How does a protein grip a surface that mixes acidic side chains, small hydrophobic patches and exposed backbone? Polar groups need partners to replace the water they lose, while nonpolar groups need a close fit. Here that surface belongs to an SRPBCC family protein from an Actinomycetes bacterium, and the binder is a 93-residue minibinder. All structures and outcomes are a prediction model's expectations, not measurements, and real binding may differ.

Target: MTRVQRRRVVNASQAQVWETAGDLRRLSRWWPRVVRVESIDASGFTEVLRTDRGRNLRADHVLEEVDPGRLWRARQTLDDGPFASIFALSVKWVALEPAADGSTAVTVGIERRLRGRARLGGLLLRRAVRRQVSEALDALVASLATDR

Starting binder: ERLAVIVTVRNGRRVYRRRAPIRQTDGSFHAAVDVLIPRAGRIRVTLRAAGRPYRFTFRFRARRPGRYTVNVALADARDDLALAVRAVRVRVR

The site spans a target loop, Ile40 to Ser43, and a target strand, Val62 to Val66, which pairs with the binder's last strand. Each trial mutates the template, the best binder so far.

## Trial 1

Problem: Binder Arg17 forms a salt bridge with target Asp41 and a hydrogen bond with Ser43. Binder Asn71 touches target Ser43 and hydrogen-bonds to the Leu63 backbone. What do Arg17Ser and Asn71Asp do?

Solution: By the model, binding becomes far less likely, and no reliable pose emerges. Serine probably loses the salt bridge, while aspartate cannot donate asparagine's side-chain hydrogen bond.

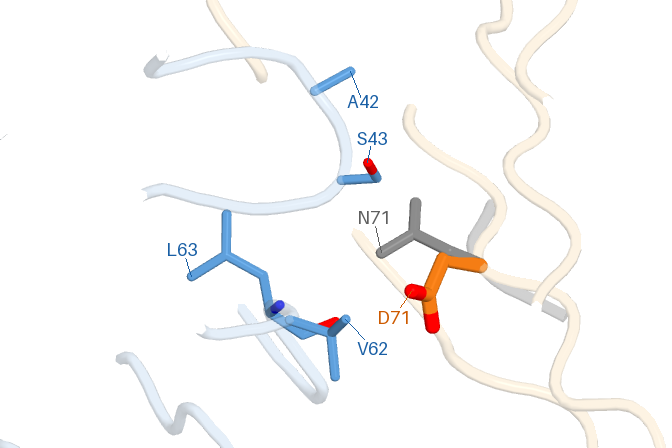
Asn71Asp overlaid on the template's pose, with the old side chain gray, the new one orange, and target Ser43 and Leu63 blue. Dashes in these pictures mark polar contacts in a single prediction; the description keeps to bonds found in a majority of the models.

## Trial 2

Problem: Binder Leu81 rests against target Ile40, and binder Arg86 forms salt bridges with target Glu65 and Asp67. How do Leu81Trp and Arg86Tyr fare?

Solution: The variant is far less likely to bind, according to the model. Tyrosine cannot offset the acidic charges, and tryptophan may crowd the loop.

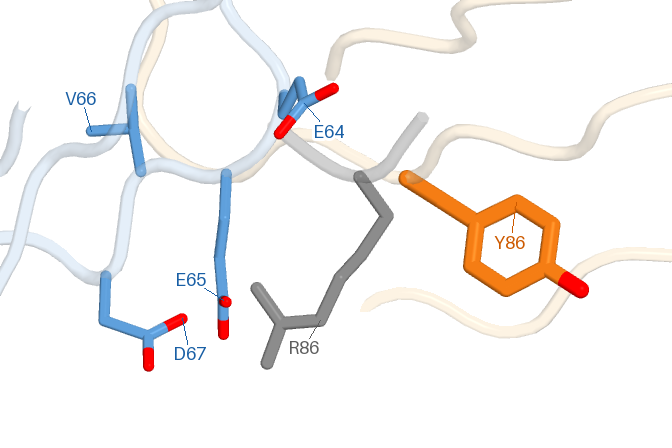
Arg86Tyr overlaid near target Glu65 and Asp67.

## Trial 3

Problem: Binder Asp80 shares a backbone hydrogen bond with target Ala42, and binder Leu83 grazes target Val66 and Pro68. What follows from Asp80Gly and Leu83Ala?

Solution: Predicted binding is much less likely. Glycine can still make backbone bonds, but it may loosen the loop, and alanine may give the last strand less support.

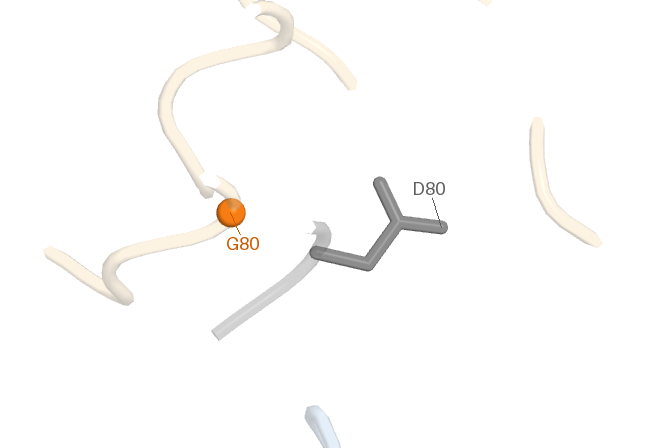
Asp80Gly overlaid on the template's pose.

## Trial 4

Problem: Binder Ile6 touches target Ala42, and binder Arg10 lies against target Val62. What about Ile6Val with Arg10Gln?

Solution: The model finds binding far less likely. The shorter side chains may not reach their partners, and glutamine removes a positive charge facing an acidic surface.

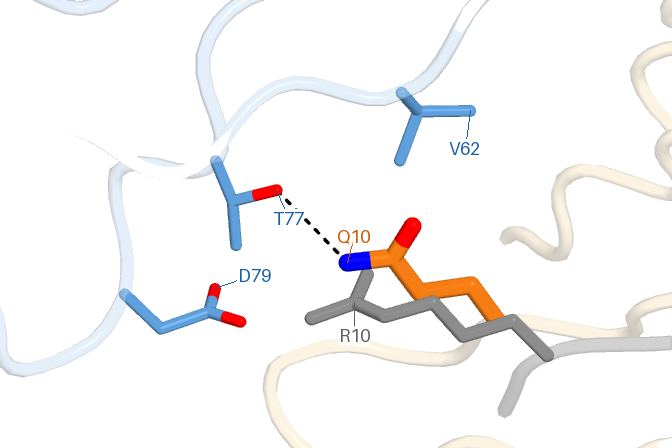
Arg10Gln with target Val62, Thr77 and Asp79.

## Trial 5

Problem: Binder Asn71 bonds to the target's Leu63 backbone, and binder Ala82 sits against target Ala42. What happens with Asn71Met and Ala82Phe?

Solution: Binding is far less likely in the model. Methionine lacks the hydrogen-bonding amide, and phenylalanine may not fit where a methyl group does.

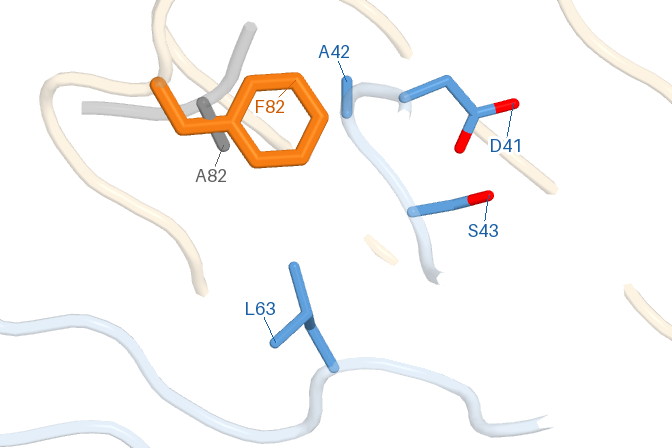
Ala82Phe overlaid near target Asp41, Ala42 and Ser43.

## Trial 6

Problem: Binder Arg89 lies near another positive charge, target Arg75, while binder Asn71 contacts target Ser43 and Leu63. What is the net effect of Asn71Phe and Arg89Leu?

Solution: The pair makes predicted binding far less likely. Any relief from repulsion may be outweighed by replacing a hydrogen-bond donor with a bulky ring.

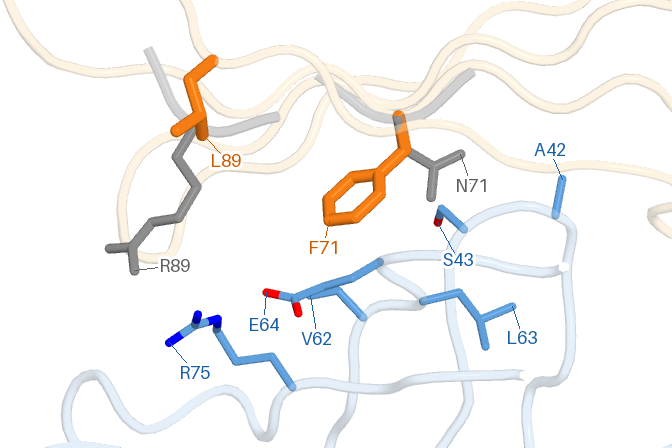
Asn71Phe and Arg89Leu overlaid near target Ser43, Leu63 and Arg75.

## Trial 7

Problem: Binder Asp80 and Ala87 make backbone hydrogen bonds with target Ala42 and Glu64, respectively. How does the design respond to Asp80Asn and Ala87Phe?

Solution: It is much less likely to bind, by the model. A rigid ring might disturb the strand pairing, or the loop might depend on aspartate's charge.

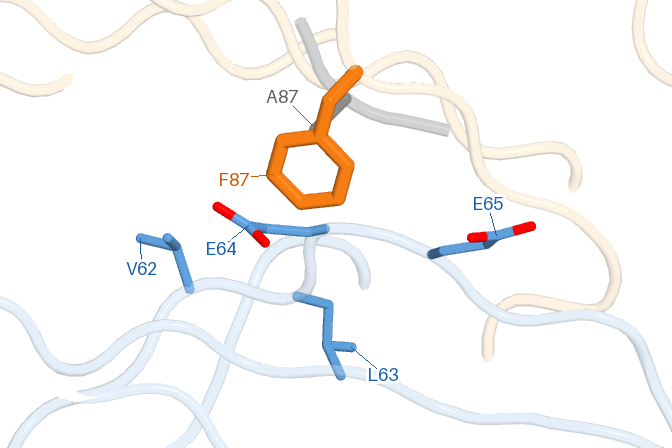
Ala87Phe overlaid along target Val62 to Glu65.

## Trial 8

Problem: Binder Ala32 has no lasting target contact, while binder Ala87 both touches target Glu64 and bonds to its backbone. What do Ala32Val and Ala87Leu bring?

Solution: The model rates this variant more likely to bind, and it becomes the template. Leu87 keeps both interactions, and Val32 stays off the interface. Leucine may cover more of the glutamate's nonpolar stem, though valine could also help through the fold.

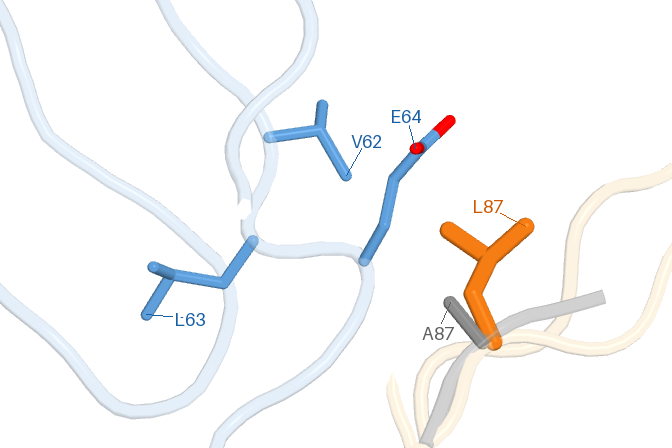
Ala87Leu with target Val62, Leu63 and Glu64.

## Trial 9

Problem: Binder Val85 nestles against target Leu63, Glu65 and Val66, sharing a backbone hydrogen bond with the last. Binder Ala82 touches target Ala42. What comes of Ala82Ser and Val85Lys?

Solution: Modelled binding becomes far less likely. Despite the acids nearby, both positions have nonpolar neighbours, which probably suit a hydroxyl or a charge poorly.

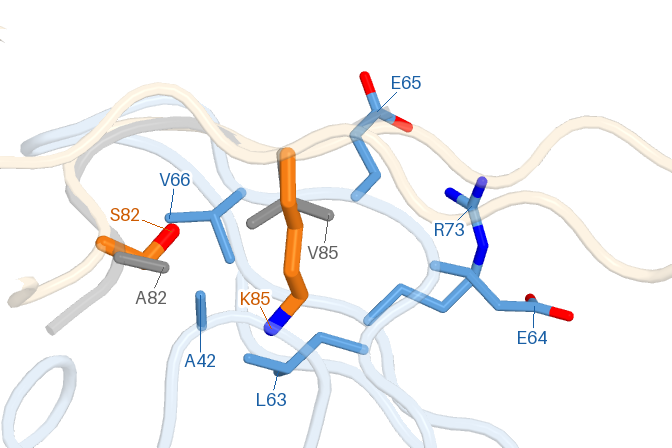
Val85Lys and Ala82Ser overlaid near target Ala42, Leu63, Glu65 and Val66.

## Trial 10

Problem: In this template, binder Arg10 hydrogen-bonds to target Ser43 besides touching Val62, and binder Leu87 pairs with target Glu64. How do Arg10Ser and Leu87Tyr compare?

Solution: They leave the design far less likely to bind, by the model. Serine probably cannot span arginine's contacts, and tyrosine, like phenylalanine, may be awkward at position 87.

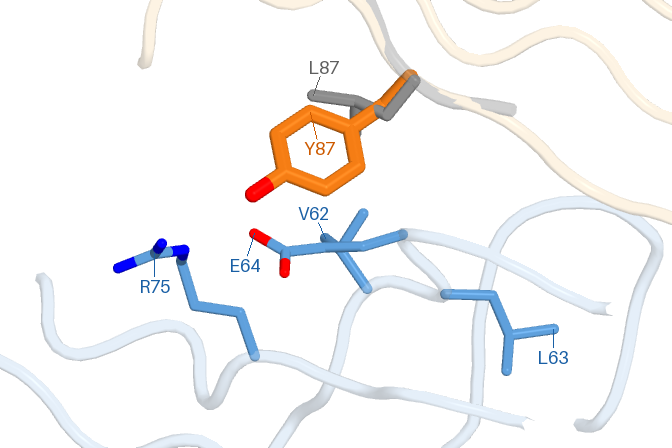
Leu87Tyr overlaid near target Glu64 and Arg75.

## Trial 11

Problem: Binder Arg13 forms a salt bridge with the target's Asp80, as binder Arg86 does with target Glu65. What results from Arg13Gln and Arg86Ser?

Solution: The predicted chance of binding falls sharply, plausibly because two charge pairs disappear at once.

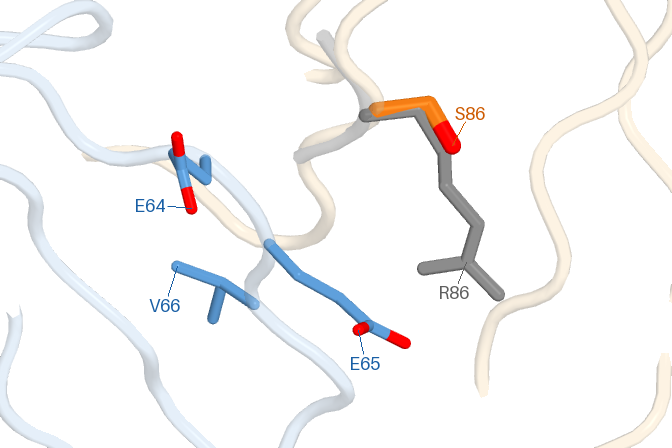
Arg86Ser with target Glu64, Glu65 and Val66.

## Trial 12

Problem: Binder Ala50 lacks a consistent target partner, whereas binder Arg86 pairs with target Glu65. What about Ala50Ser and Arg86Val?

Solution: In the model, this variant is far less likely to bind. Valine suits strands but cannot form the salt bridge, which seems the likelier cause.

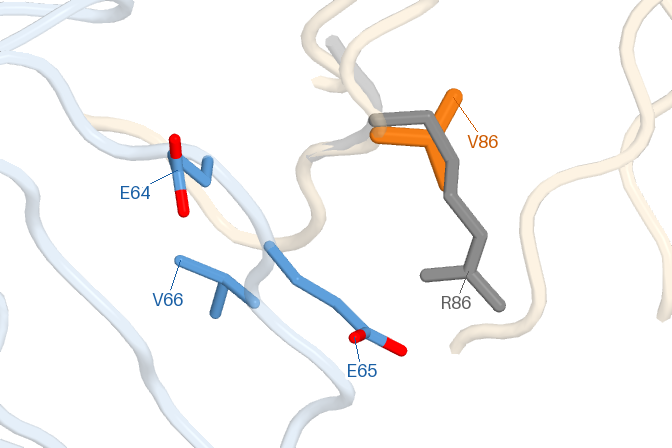
Arg86Val beside target Glu64 to Val66.

## Trial 13

Problem: Binder Ala50 is off the interface, and binder Val85 meets target Leu63, Glu65 and Val66. Where do Ala50His and Val85Arg lead?

Solution: Binding is predicted to be far less likely. As with lysine, a long charged side chain may be unable to reproduce valine's compact fit.

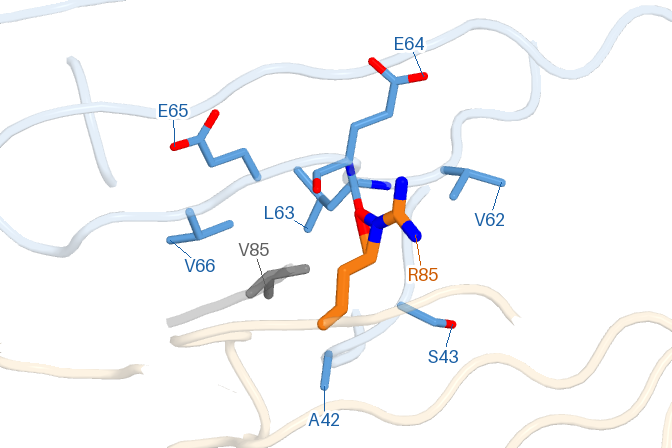
Val85Arg with target Leu63, Glu65 and Val66.

## Trial 14

Problem: Neither Ala4 nor Ala49 of the binder keeps contact with the target. What do Ala4Val and Ala49Phe do?

Solution: They make binding more likely, by the model, and both enter the template. Phe49 now reaches target Pro68, while Val4 gains no partner. Aromatic rings pack well against proline, a plausible explanation, although valine's share is unknown.

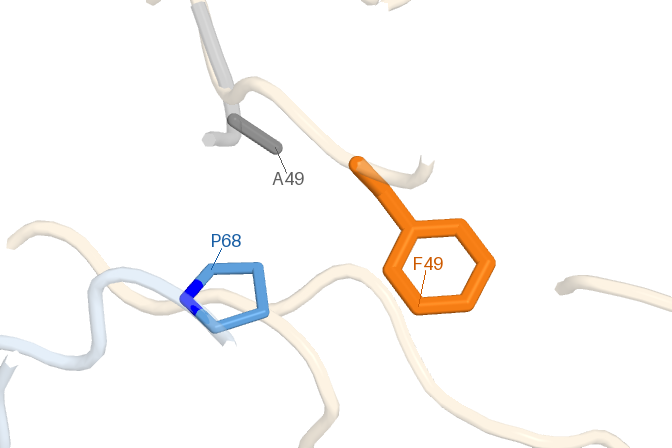
Ala49Phe beside target Pro68, with the old binder overlaid on the new pose.

## Trial 15

Problem: Binder Leu36, in a loop, and Phe58, in a strand, have no persistent target contacts. How do Leu36Gly and Phe58Val fare?

Solution: The model judges the variant more likely to bind, so both mutations carry forward. Neither new residue engages the target, and the contacts do not explain the gain.

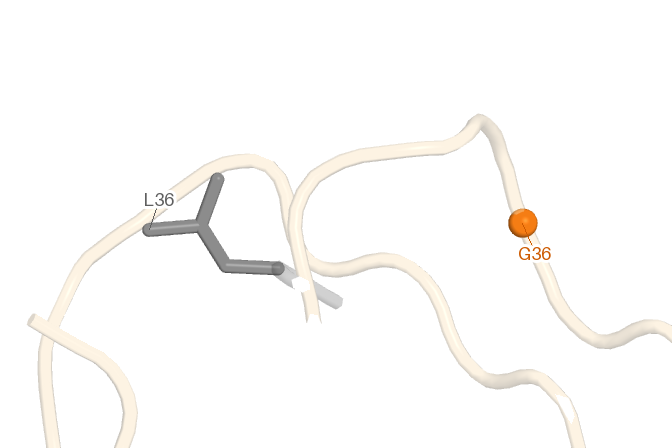
Leu36Gly, with the old binder overlaid on the new pose.

## Trial 16

Problem: Binder Ile6 touches target Ala42, and binder Arg86 forms a salt bridge with target Glu65. What follows from Ile6Leu and Arg86Asn?

Solution: Computed binding is much less likely. Losing the charge pair is again a suspect, though leucine's different branching could also matter.

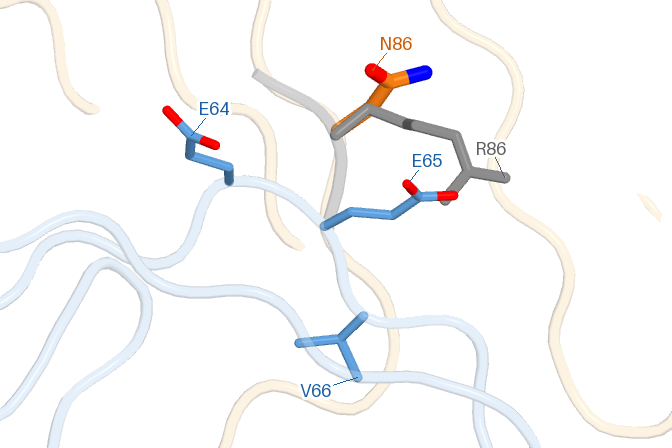
Arg86Asn overlaid near target Glu64 to Val66.

## Trial 17

Problem: Binder Ala84 touches target Pro68, and binder Val85 meets target Leu63, Glu65 and Val66. What does the swap Ala84Val and Val85Ala do?

Solution: By the model, the variant is less likely to bind. Val84 still touches target Pro68, and Ala85 keeps its packing and backbone bond with target Val66 but loses Leu63 and Glu65. Binder Arg86 gains a hydrogen bond to the target's Val66 backbone and a salt bridge with Asp67, apparently too little to repay the lost packing.

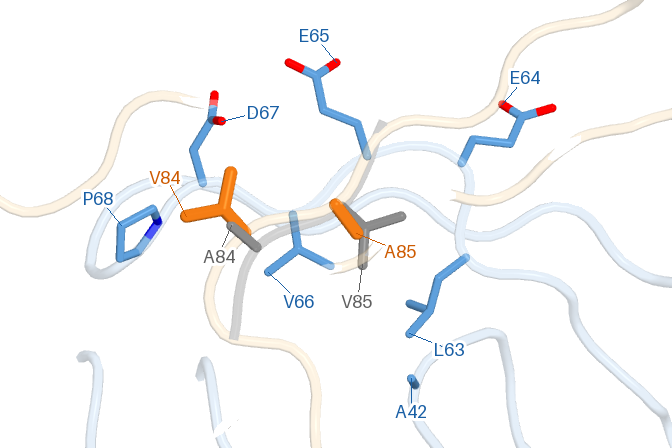
Val85Ala and Ala84Val with target Leu63, Glu65, Val66 and Pro68.

## Trial 18

Problem: Binder Arg17 engages target Asp41 and Ser43, and binder Ala73 rests on target Ala42. What happens with Arg17Tyr and Ala73Val?

Solution: The model makes binding far less likely. Tyrosine cannot keep the salt bridge, and valine may crowd the target loop.

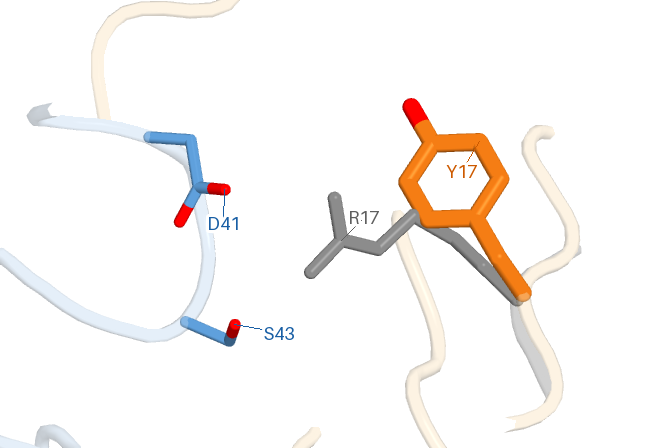
Arg17Tyr overlaid near target Asp41 and Ser43.

## What the target asks of a binder

The best design comes from trial 15 and carries Ala4Val, Ala32Val, Leu36Gly, Ala49Phe, Phe58Val and Ala87Leu. Its interface is predicted with confidence, and by the model it is far more likely to bind than the starting design.

Final binder: ERLVVIVTVRNGRRVYRRRAPIRQTDGSFHAVVDVGIPRAGRIRVTLRFAGRPYRFTVRFRARRPGRYTVNVALADARDDLALAVRLVRVRVR

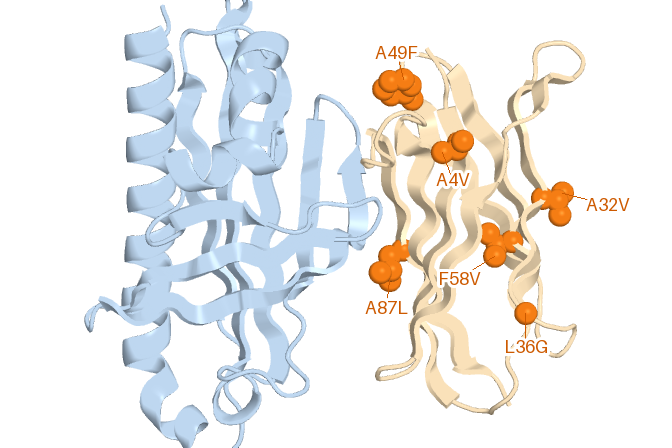
The final complex, with the target pale blue, the binder pale orange and the mutated side chains as orange spheres.

Lessons about single positions are inferences, since mutations come in pairs and none of the variants with large losses has a reliable pose.

The predictions favor a strand that pairs with the backbone of target Glu64 and Val66. On that binder strand they favor compact, nonpolar Val85, positive Arg86 facing target Glu65, and aliphatic Leu87. Binder Phe49 extends the interface to target Pro68.

Around the strand, they favor binder Arg17 and Arg13 opposite target Asp41 and Asp80, binder Arg10 reaching target Ser43 and Val62, and binder Asn71 bonding to the target's Leu63 backbone. Binder Ile6, Ala73 and Ala82 enclose target Ala42, whose backbone pairs with binder Asp80.

The predictions argue against neutralizing those arginines, replacing the amide at 71, charging or shrinking position 85, and putting aromatic rings at 81, 82 or 87.